# Designing a nanobody against purine-nucleoside phosphorylase

The target, purine-nucleoside phosphorylase: MKLLGCEVLFCTNAAGSLRPEVGPGSLVALSDHINTMPGTPMVGPNDDRYGDRFFSLANAYDADYRAMLQSVAAEEGFPLTEGVFVSYPGPNFETAAEIRMMQIIGGDVVGMSVVPEVISARHCGLKVVAVSAITNLAEGLGDVKLSHAQTLAAAELSRQNFINLICGFLRKLA

The starting binder, numbered sequentially along its chain: QVQLQESGGGLVQAGGSLRLSCAASGNIFKNNVMGWYRQAPGKEREFVAAIPSNGKAYYADSVKGRFTISRDNAKNTVYLQMNSLKPEDTAVYYCASMTRNYWGQGTQVTVSS

Backbone model:
């Protein structure tokens, strides 16, 4: 997760894919989230120095910055998938039935992070852009368990493409 | 049309070598992690080797030092050079795009003692 100046937060995380065609090594620009965790970071007394008690999450994953990421991905020669992030509290992994539920409600990727950071950033007025690196297909979508070597290979592709993506994004901000 | 096509399988004596090839369509190959897997009769499919677009190779412990994965990005082709073959290497070998979750039909490799 990276903070880019005082106006925008660039988040990254690892996630599982709910889409069989978006496998390990892929990057997914987040368009929205579905929060299934039992709470949010803004429950409790509000500190008015940082933001209003009630606040909108409309366009929480800024559409203009996502378009900028798509332009960078096109210039770098890879497609950038967009998708909805479903939070899952863990530490256990999702069951096959939970995965089917998440697909039905409109999820594209699933993970244990990112949502609290985005909610907090939007509360204090930061724009957000977020990218998930896909480490695995979700339970029931693939037949091969990833070995350590496969995980490293996927991470190497994601790392290389992410570096190019963020560098291109920063150039376009300038 | 077939988007992944393996070739190069066959029968070889223990200690011998084979080279597998896998030709792929560009959308399956480019900027993706390509890999080889194998499945012996009655066993689960297992990982053999993977190679992301930058060419850095990753191997299962069972084949390190004997197998070499490589790729030719201009030809959208991935290779598996198999040396010092053992009877336990006998399996159907599958080419795959890990990133697209797309698989070839497999090629049989049989290593006789």
């Amino acid at each position: 997760m990276k903070l880019l100046g005082c106006e925008v937060l660039f988040c990254t995380n690892a996630a599982g894919s709910l889409r069989p065609e978006v496998g390990p090594g892929s990057l997914v620009a987040l368009s929205d989230h579905i929060n299934t965790m039992p709470g949010t970071p803004m429950v409790g007394p509000n500190d008015d120095r940082y933001g209003d008690r009630f606040f909108s999450l409309a366009n929480a994953y800024d559409a203009d910055y996502r378009a900028m990421l798509q332009s960078v991905a096109a210039e770098e020669g890879f497609p950038l998938t967009e998708g909805v992030f479903v939070s899952y509290p863990g530490p256990n992994f999702e069951t096959a039935a939970e995965i089917r539920m998440m697909q039905i409600i409109g999820g594209d990727v699933v993970g244990m992070s990112v949502v609290p950071e985005v909610i907090s950033a939007r509360h204090c007025g930061l724009k957000v852009v977020a990218v998930s690196a896909i480490t695995n297909l979700a339970e029931g979508l693939g037949d091969v368990k990833l070995s350590h070597a496969q995980t490293l290979a996927a991470a190497e592709l994601s790392r290389q493409n992410f570096i190019n993506l963020i560098c291109g994004f920063l150039r376009k901000l300038a | 049309q077939v988007q992944l096509q393996e070739s190069g399988g066959g029968l070889v004596q223990a200690g011998g070598s084979l080279r597998l090839s896998c030709a792929a369509s560009g959308n399956i190959f480019k900027n993706n992690v390509m890999g080889w897997y194998r499945q012996a009769p009655g066993k689960e499919r297992e990982f053999v080797a993977a190679i992301p677009s930058n060419g850095k190779a990753y191997y299962a412990d069972s084949v390190k030092g004997r197998f070499t994965i490589s790729r030719d990005n201009a030809k959208n082709t991935v290779y598996l050079q198999m040396n010092s073959l053992k009877p336990e290497d006998t399996a159907v070998y599958y080419c795959a795009s890990m990133t697209r979750n797309y698989w070839g039909q497999g090629t049989q490799v049989t290593v006789s003692s």

All structures and binding effects described here are computed predictions, not measurements.

## Variant 1

True or false: swapping Asn54 to Tyr and Tyr58 to Arg weakens the binder's hold on the target.

Result: True, predicted binding is far weaker.

In the binder's CDR2 loop, Asn54 hydrogen-bonds to target Glu156, and Tyr58 lies against target Ala149, Leu152 and Ala153. The variant has no reliable predicted placement. Arginine may suit that nonpolar helix face poorly, but either swap could be responsible. The starting design remains the running best.

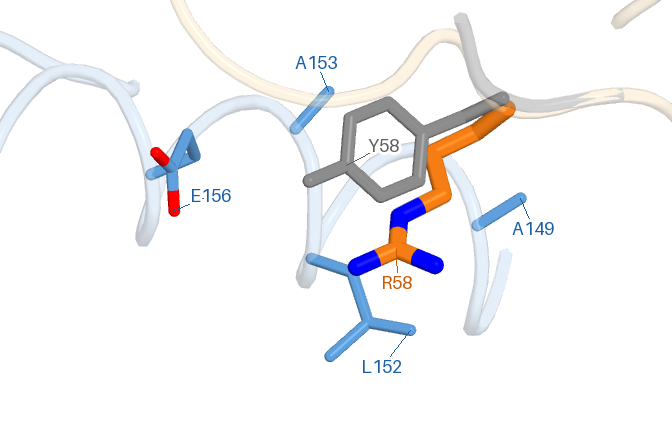
Tyr58 to Arg, overlaid on the earlier pose, with the old side chain gray, the new one orange and target Ala149, Leu152, Ala153 and Glu156 blue. These views use one predicted model apiece and draw its polar contacts as dashes; the description keeps to bonds found in a majority of the models.

## Variant 2

Can you tell whether swapping Asn32 to Asp and Met34 to Leu affects how the binder binds?

Result: It seems to, as predicted binding improves.

Binder residue 32, in CDR1, only grazes target Leu157 before and after, and residue 34 makes no lasting contact, so direct contacts do not explain the gain. Elsewhere, binder Asn54 settles against target Glu156, while binder Thr99 meets target Gly25 and trades a hydrogen bond to Pro24 for one to Ser26. The loops may have shifted subtly. Both swaps enter the running best.

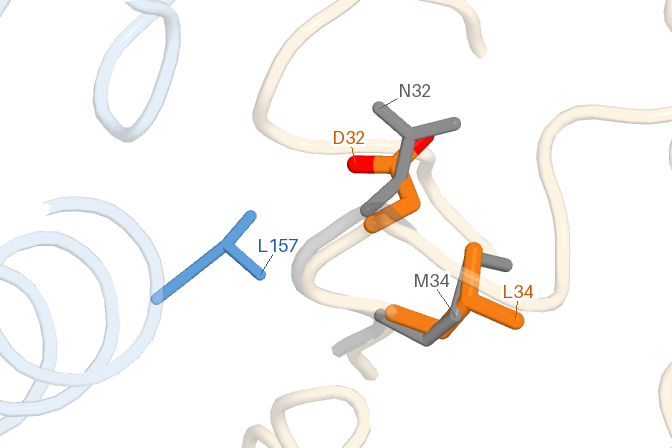
Asn32 to Asp and Met34 to Leu, shown with target Leu157.

## Variant 3

What consequence do the binder swaps Val33 to Ile, Ser53 to Arg and Thr99 to Ile have?

Result: Modelled binding becomes much weaker.

Val33 rests on target Ala153 and Leu157, and Ser53 skims target Leu157 and Gln160. In CDR3, Thr99 lies against target Gly25, with backbone hydrogen bonds to Gly23 and Ser26. Every replacement is larger, so crowding is plausible, but no dependable pose emerges to show where. The running best stands.

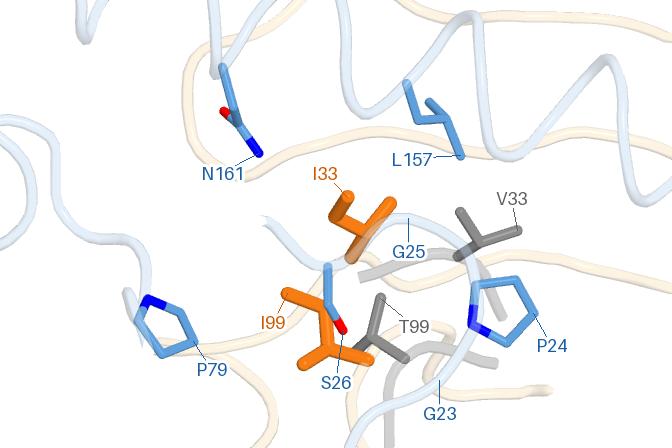
Thr99 to Ile and Val33 to Ile, with target Gly23 through Ser26, Leu157 and Asn161.

## Variant 4

If we swap Val33 to Lys, Pro52 to Leu and Ser53 to Asn, does the binder hold on any differently?

Result: Yes, it is predicted to lose much of its hold.

Val33 and Pro52 cover the target helix at Ala153, Glu156 and Leu157, with Ser53 at the fringe. The variant's position is too uncertain to assign contacts. Burying a charged lysine against alanine and leucine is a likely cost, though it is not tested alone. No swap is kept.

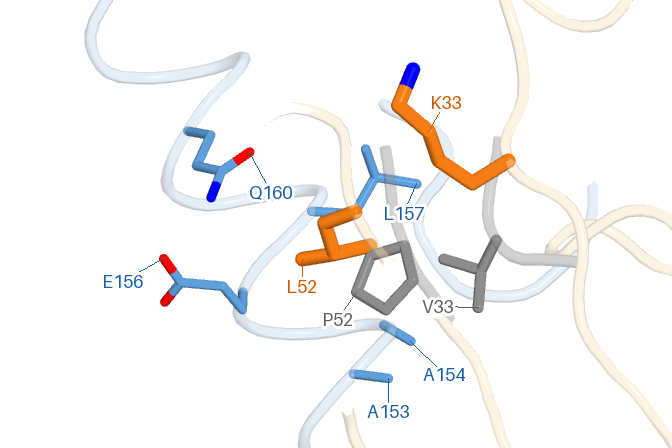
Pro52 to Leu and Val33 to Lys, with target Ala153, Ala154, Glu156, Leu157 and Gln160.

## Variant 5

In brief, what is the expected effect of swapping binder Asp32 to Asn and Thr99 to Ser?

Result: Binding is expected to diminish sharply.

The first swap undoes an earlier change beside target Leu157. The second removes a methyl group where the binder's backbone pairs with target Gly23. A branched side chain may steady that backbone, but the variant yields no trustworthy pose to support the idea. The running best keeps Asp32 and Thr99.

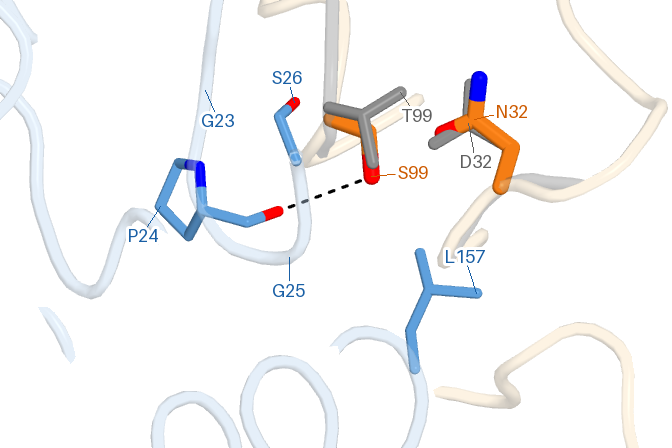
Thr99 to Ser and Asp32 to Asn, with target Gly23 through Ser26 and Leu157.

## Variant 6

How does binding shift, if at all, with the binder swaps Ala50 to Val and Asn54 to Asp?

Result: It shifts far downward in the prediction.

Ala50 hardly reaches target Ala153, whereas Val50 presses on target Gln150. Asn54 hydrogen-bonds to target Glu156 and lies against Gln160, but Asp54 only brushes them. Aspartate cannot donate that bond and probably repels the glutamate, although the valine may share the blame. Both swaps are dropped.

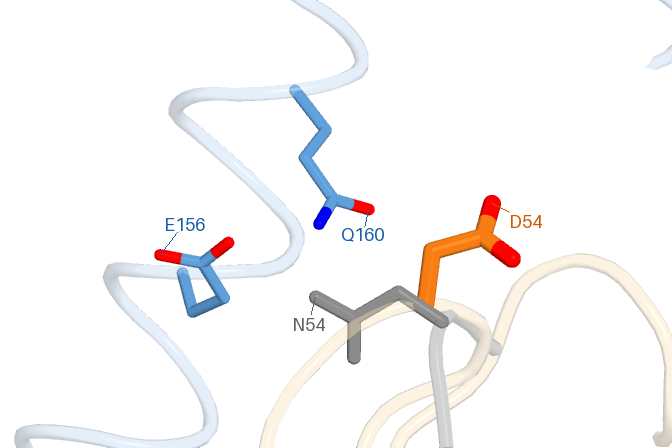
Asn54 to Asp, with target Glu156 and Gln160.

## Variant 7

True or false: swapping Pro52 to Trp, Thr99 to Val and Asn101 to Trp makes this a weaker binder.

Result: True, computed binding falls steeply.

Pro52 sits against target Ala153 and Glu156, while Asn101 hydrogen-bonds to the backbone of target Pro20 and touches Leu137. The variant cannot be placed with confidence. Since valine is about the size of threonine, the bulky tryptophans seem the likelier cause. The running best is unchanged.

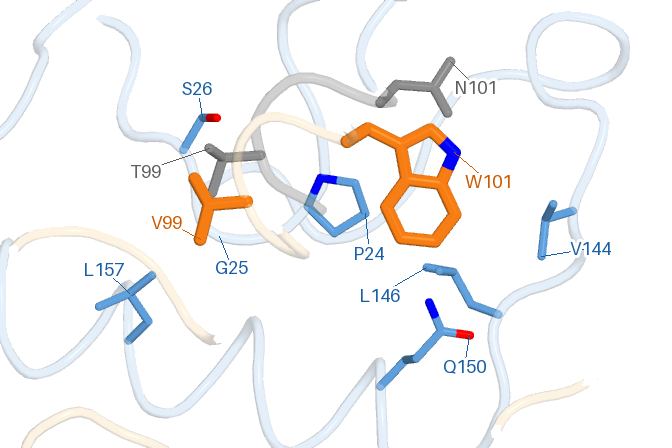
Thr99 to Val and Asn101 to Trp, with target Pro24 through Ser26, Val144, Leu146, Gln150 and Leu157.

## Variant 8

Can you tell whether the binder swaps Ala50 to Val and Pro52 to Arg affect binding?

Result: They seem to, as predicted binding weakens.

Residue 50 stays marginal, and Arg52 gives up proline's close fit against target Ala153 and Glu156. Binder Asn54 loses its hydrogen bond to that glutamate, which instead forms a salt bridge with binder Lys56 and a hydrogen bond with binder Tyr58. These gains apparently fall short of the losses. Neither swap is carried forward.

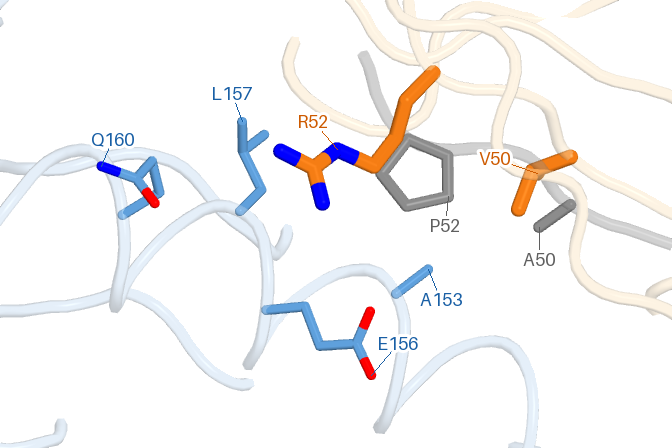
Pro52 to Arg and Ala50 to Val, with target Ala153, Glu156, Leu157 and Gln160.

## Variant 9

What consequence does swapping binder Pro52 to Val, Ser53 to Asp and Thr99 to Val have?

Result: Predicted binding becomes stronger.

Val52 keeps proline's contacts and also reaches target Leu157. Asp53 hydrogen-bonds to target Gln160, as binder Asn54 now does too. Val99 preserves the backbone bond to target Gly23 and nestles against Gly25 and Ser26. Compact nonpolar side chains seem to fit both sites, though no single swap can take the credit. All three join the running best.

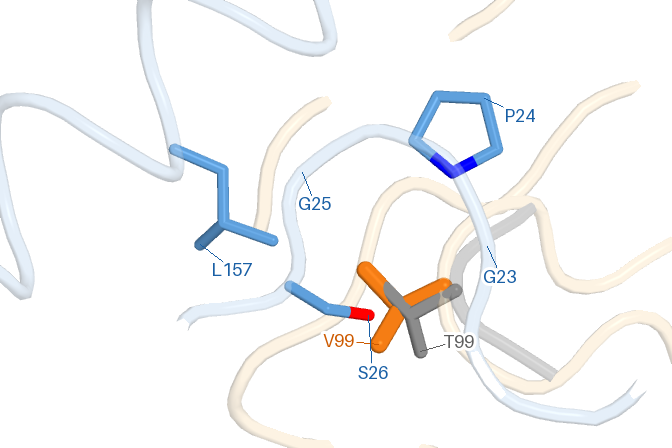
Thr99 to Val, with target Gly23 through Ser26 and Leu157.

## Variant 10

If we swap Asp32 to Asn and Met98 to Phe, does the binder grip the target any differently?

Result: Not really, its modelled grip is about the same.

Residue 32 still just grazes target Leu157, and Phe98 covers target Pro24, Gln150 and Ala154 as methionine does. Both swaps could be neutral, or their effects could cancel. The running best stays as it is.

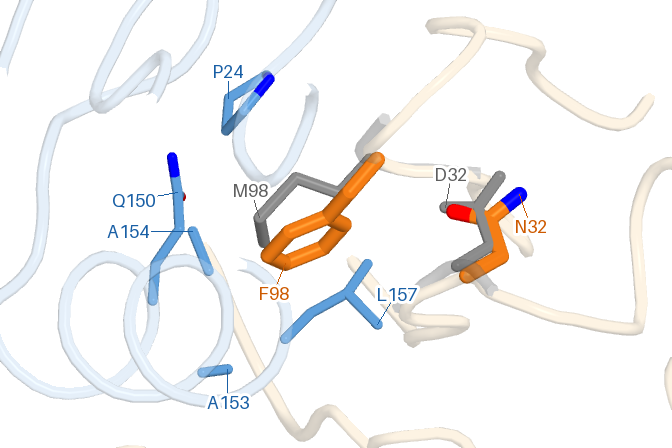
Met98 to Phe and Asp32 to Asn, with target Pro24, Gln150, Ala153, Ala154 and Leu157.

## Variant 11

What should we expect from swapping binder Lys56 to Asn and Asn101 to Ile?

Result: Essentially no effect on binding is expected.

Asn56 stays against target Glu156 and adds a hydrogen bond to it. Ile101 cannot bond to target Pro20 as asparagine does, but leans on target Glu21, Gly23 and Leu137 instead. This looks like an even trade, and the running best keeps Lys56 and Asn101.

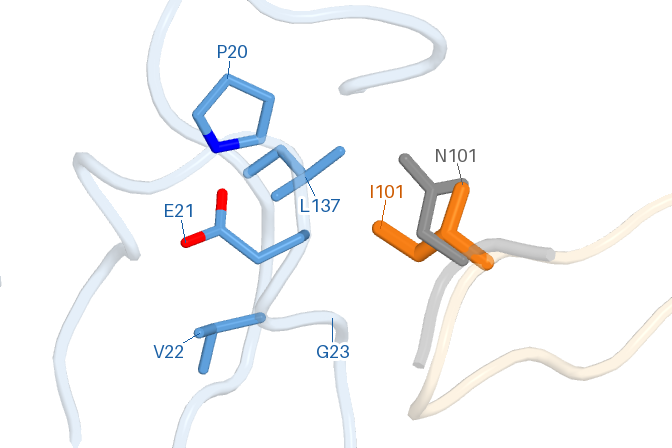
Asn101 to Ile, with target Pro20 through Gly23 and Leu137.

## Variant 12

Could you say how binding shifts, if at all, on swapping binder Val33 to Ala, Tyr59 to Phe and Met98 to Leu?

Result: Predicted binding shifts downward.

Ala33 loses valine's close contact with target Ala153 and Leu157. Leu98 only skims target Pro24, Gln150 and Ala154, where methionine fits closely. Residue 59 remains peripheral, near target Ala149. The shorter side chains at 33 and 98 probably leave gaps. The running best stands.

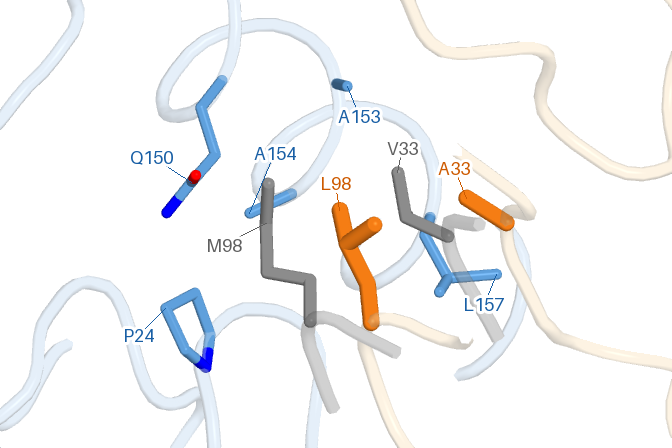
Met98 to Leu and Val33 to Ala, with target Pro24, Gln150, Ala153, Ala154 and Leu157.

## Variant 13

True or false: swapping Asp53 to Ser and Met98 to Phe weakens the binder.

Result: False, it is predicted to bind more strongly.

Ser53 gives up the hydrogen bond to target Gln160, and Phe98 meets the same target residues as methionine, so the contacts do not explain the gain. A rigid ring may fill the space by target Pro24 and Ala154 well, yet it brings no net benefit alongside Asn32 in variant 10. Both swaps pass into the running best.

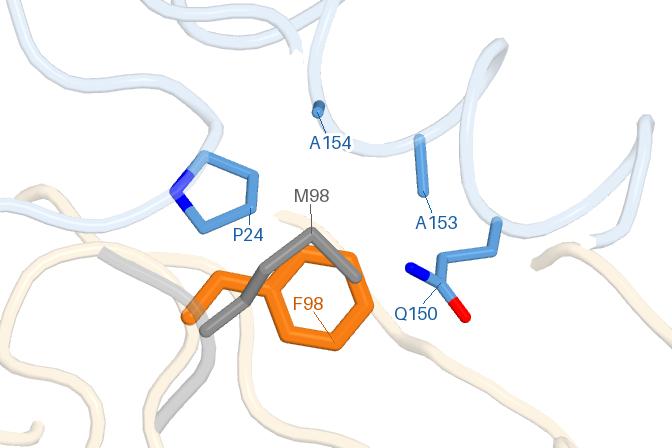
Met98 to Phe, with target Pro24, Gln150, Ala153 and Ala154.

## Variant 14

Can you tell whether swapping binder Val33 to Ile, Tyr58 to Phe and Val99 to Thr affects binding?

Result: It doesn't appear to in the prediction.

Ile33 gains contact with target Ala154, while binder Phe98 loses it. Phe58 lets go of target Ala149 but stays on the helix, suggesting that the ring matters more than the hydroxyl. Thr99 retains the backbone bond to target Gly23 and adds one to Pro24. These conservative swaps seem tolerated, but none is kept.

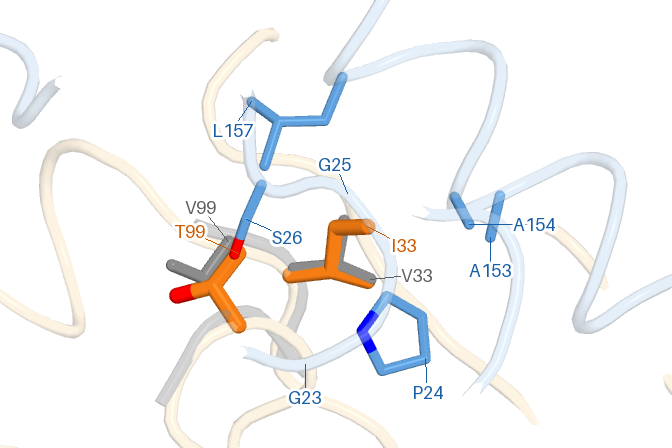
Val99 to Thr and Val33 to Ile, with target Gly23 through Ser26, Ala153, Ala154 and Leu157.

## Variant 15

What consequence do the binder swaps Tyr59 to Met, Phe98 to Gln and Val99 to Gln have?

Result: Computed binding becomes weaker.

Gln98 makes only glancing contact with target Pro24, Gln150 and Ala154, which the ring covers. Gln99 keeps the backbone bond to target Gly23 and adds contacts with Ser26 and Leu157, while residue 59 stays marginal. Lost nonpolar packing at 98 is the likeliest cause, though it is not isolated. The running best is retained.

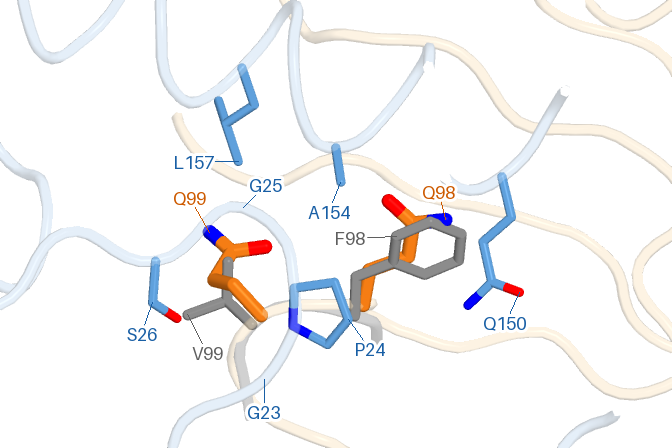
Val99 to Gln and Phe98 to Gln, with target Gly23 through Ser26, Gln150, Ala154 and Leu157.

## Variant 16

If we swap Asn31 to Asp and Asp32 to Ser, does the binder hold the target any differently?

Result: Yes, its predicted hold is far weaker.

Asn31 lies against target Phe78 and hydrogen-bonds to target Asn161 and the Gly77 backbone, whereas Asp32 makes little contact. No convincing pose is found for the variant. Aspartate cannot donate a hydrogen bond to a backbone carbonyl, which may explain the loss, although removing Asp32 could also matter. Neither swap is kept.

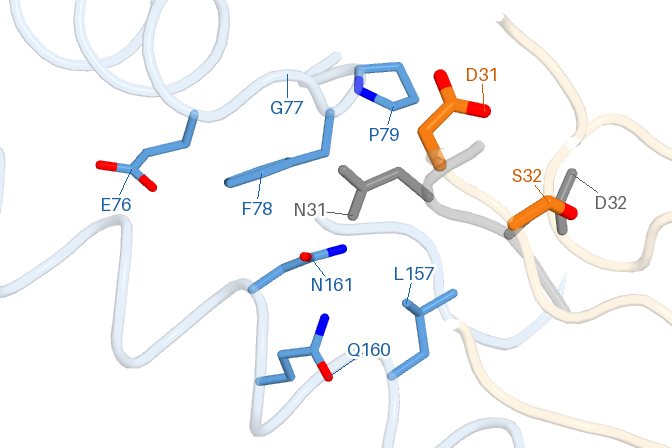
Asn31 to Asp and Asp32 to Ser, with target Glu76 through Pro79, Leu157, Gln160 and Asn161.

## What this target wants from a binder

The overall best is variant 13, predicted to bind far better than the start. It carries Asn32 to Asp, Met34 to Leu, Pro52 to Val, Met98 to Phe and Thr99 to Val.

Its sequence: QVQLQESGGGLVQAGGSLRLSCAASGNIFKNDVLGWYRQAPGKEREFVAAIVSNGKAYYADSVKGRFTISRDNAKNTVYLQMNSLKPEDTAVYYCASFVRNYWGQGTQVTVSS

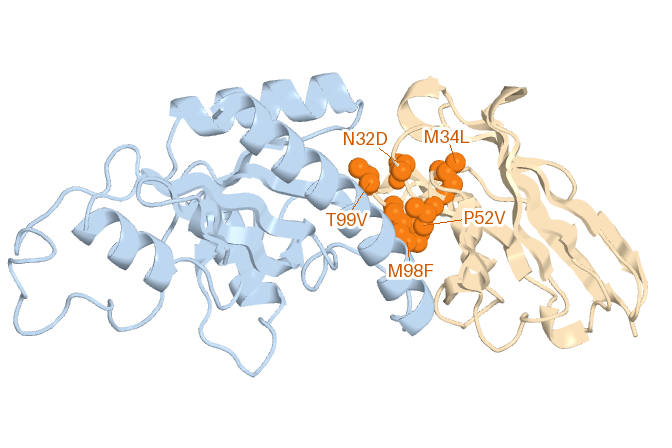
The final complex, with the target pale blue, the binder pale orange and side chains that differ from the start as orange spheres.

The predictions favor close nonpolar cover for the target's helical surface from Ala149 to Leu157. On the binder, that means valine or isoleucine at 33, valine at 52, an aromatic ring at 58 and phenylalanine or methionine at 98. The binder's framework residues Tyr37, Arg45, Phe47 and Trp103, never varied, meet the target between Val144 and Gln150.

Around this core, the predictions favor asparagines that can donate hydrogen bonds: binder Asn31 toward target Gly77 and Asn161, and binder Asn54 toward target Glu156 and Gln160. Valine or threonine suits binder position 99, whose backbone pairs with target Gly23. Binder Asp32 and Leu34 are favored together despite scant contact, while positions 53, 56 and 101 allow some variety.

The predictions disfavor binders with aspartate at 31 or 54, lysine or alanine at 33, large side chains at 52, arginine at 58, leucine or glutamine at 98, or serine at 99. Each of these appears alongside other swaps, so its individual cost remains an inference.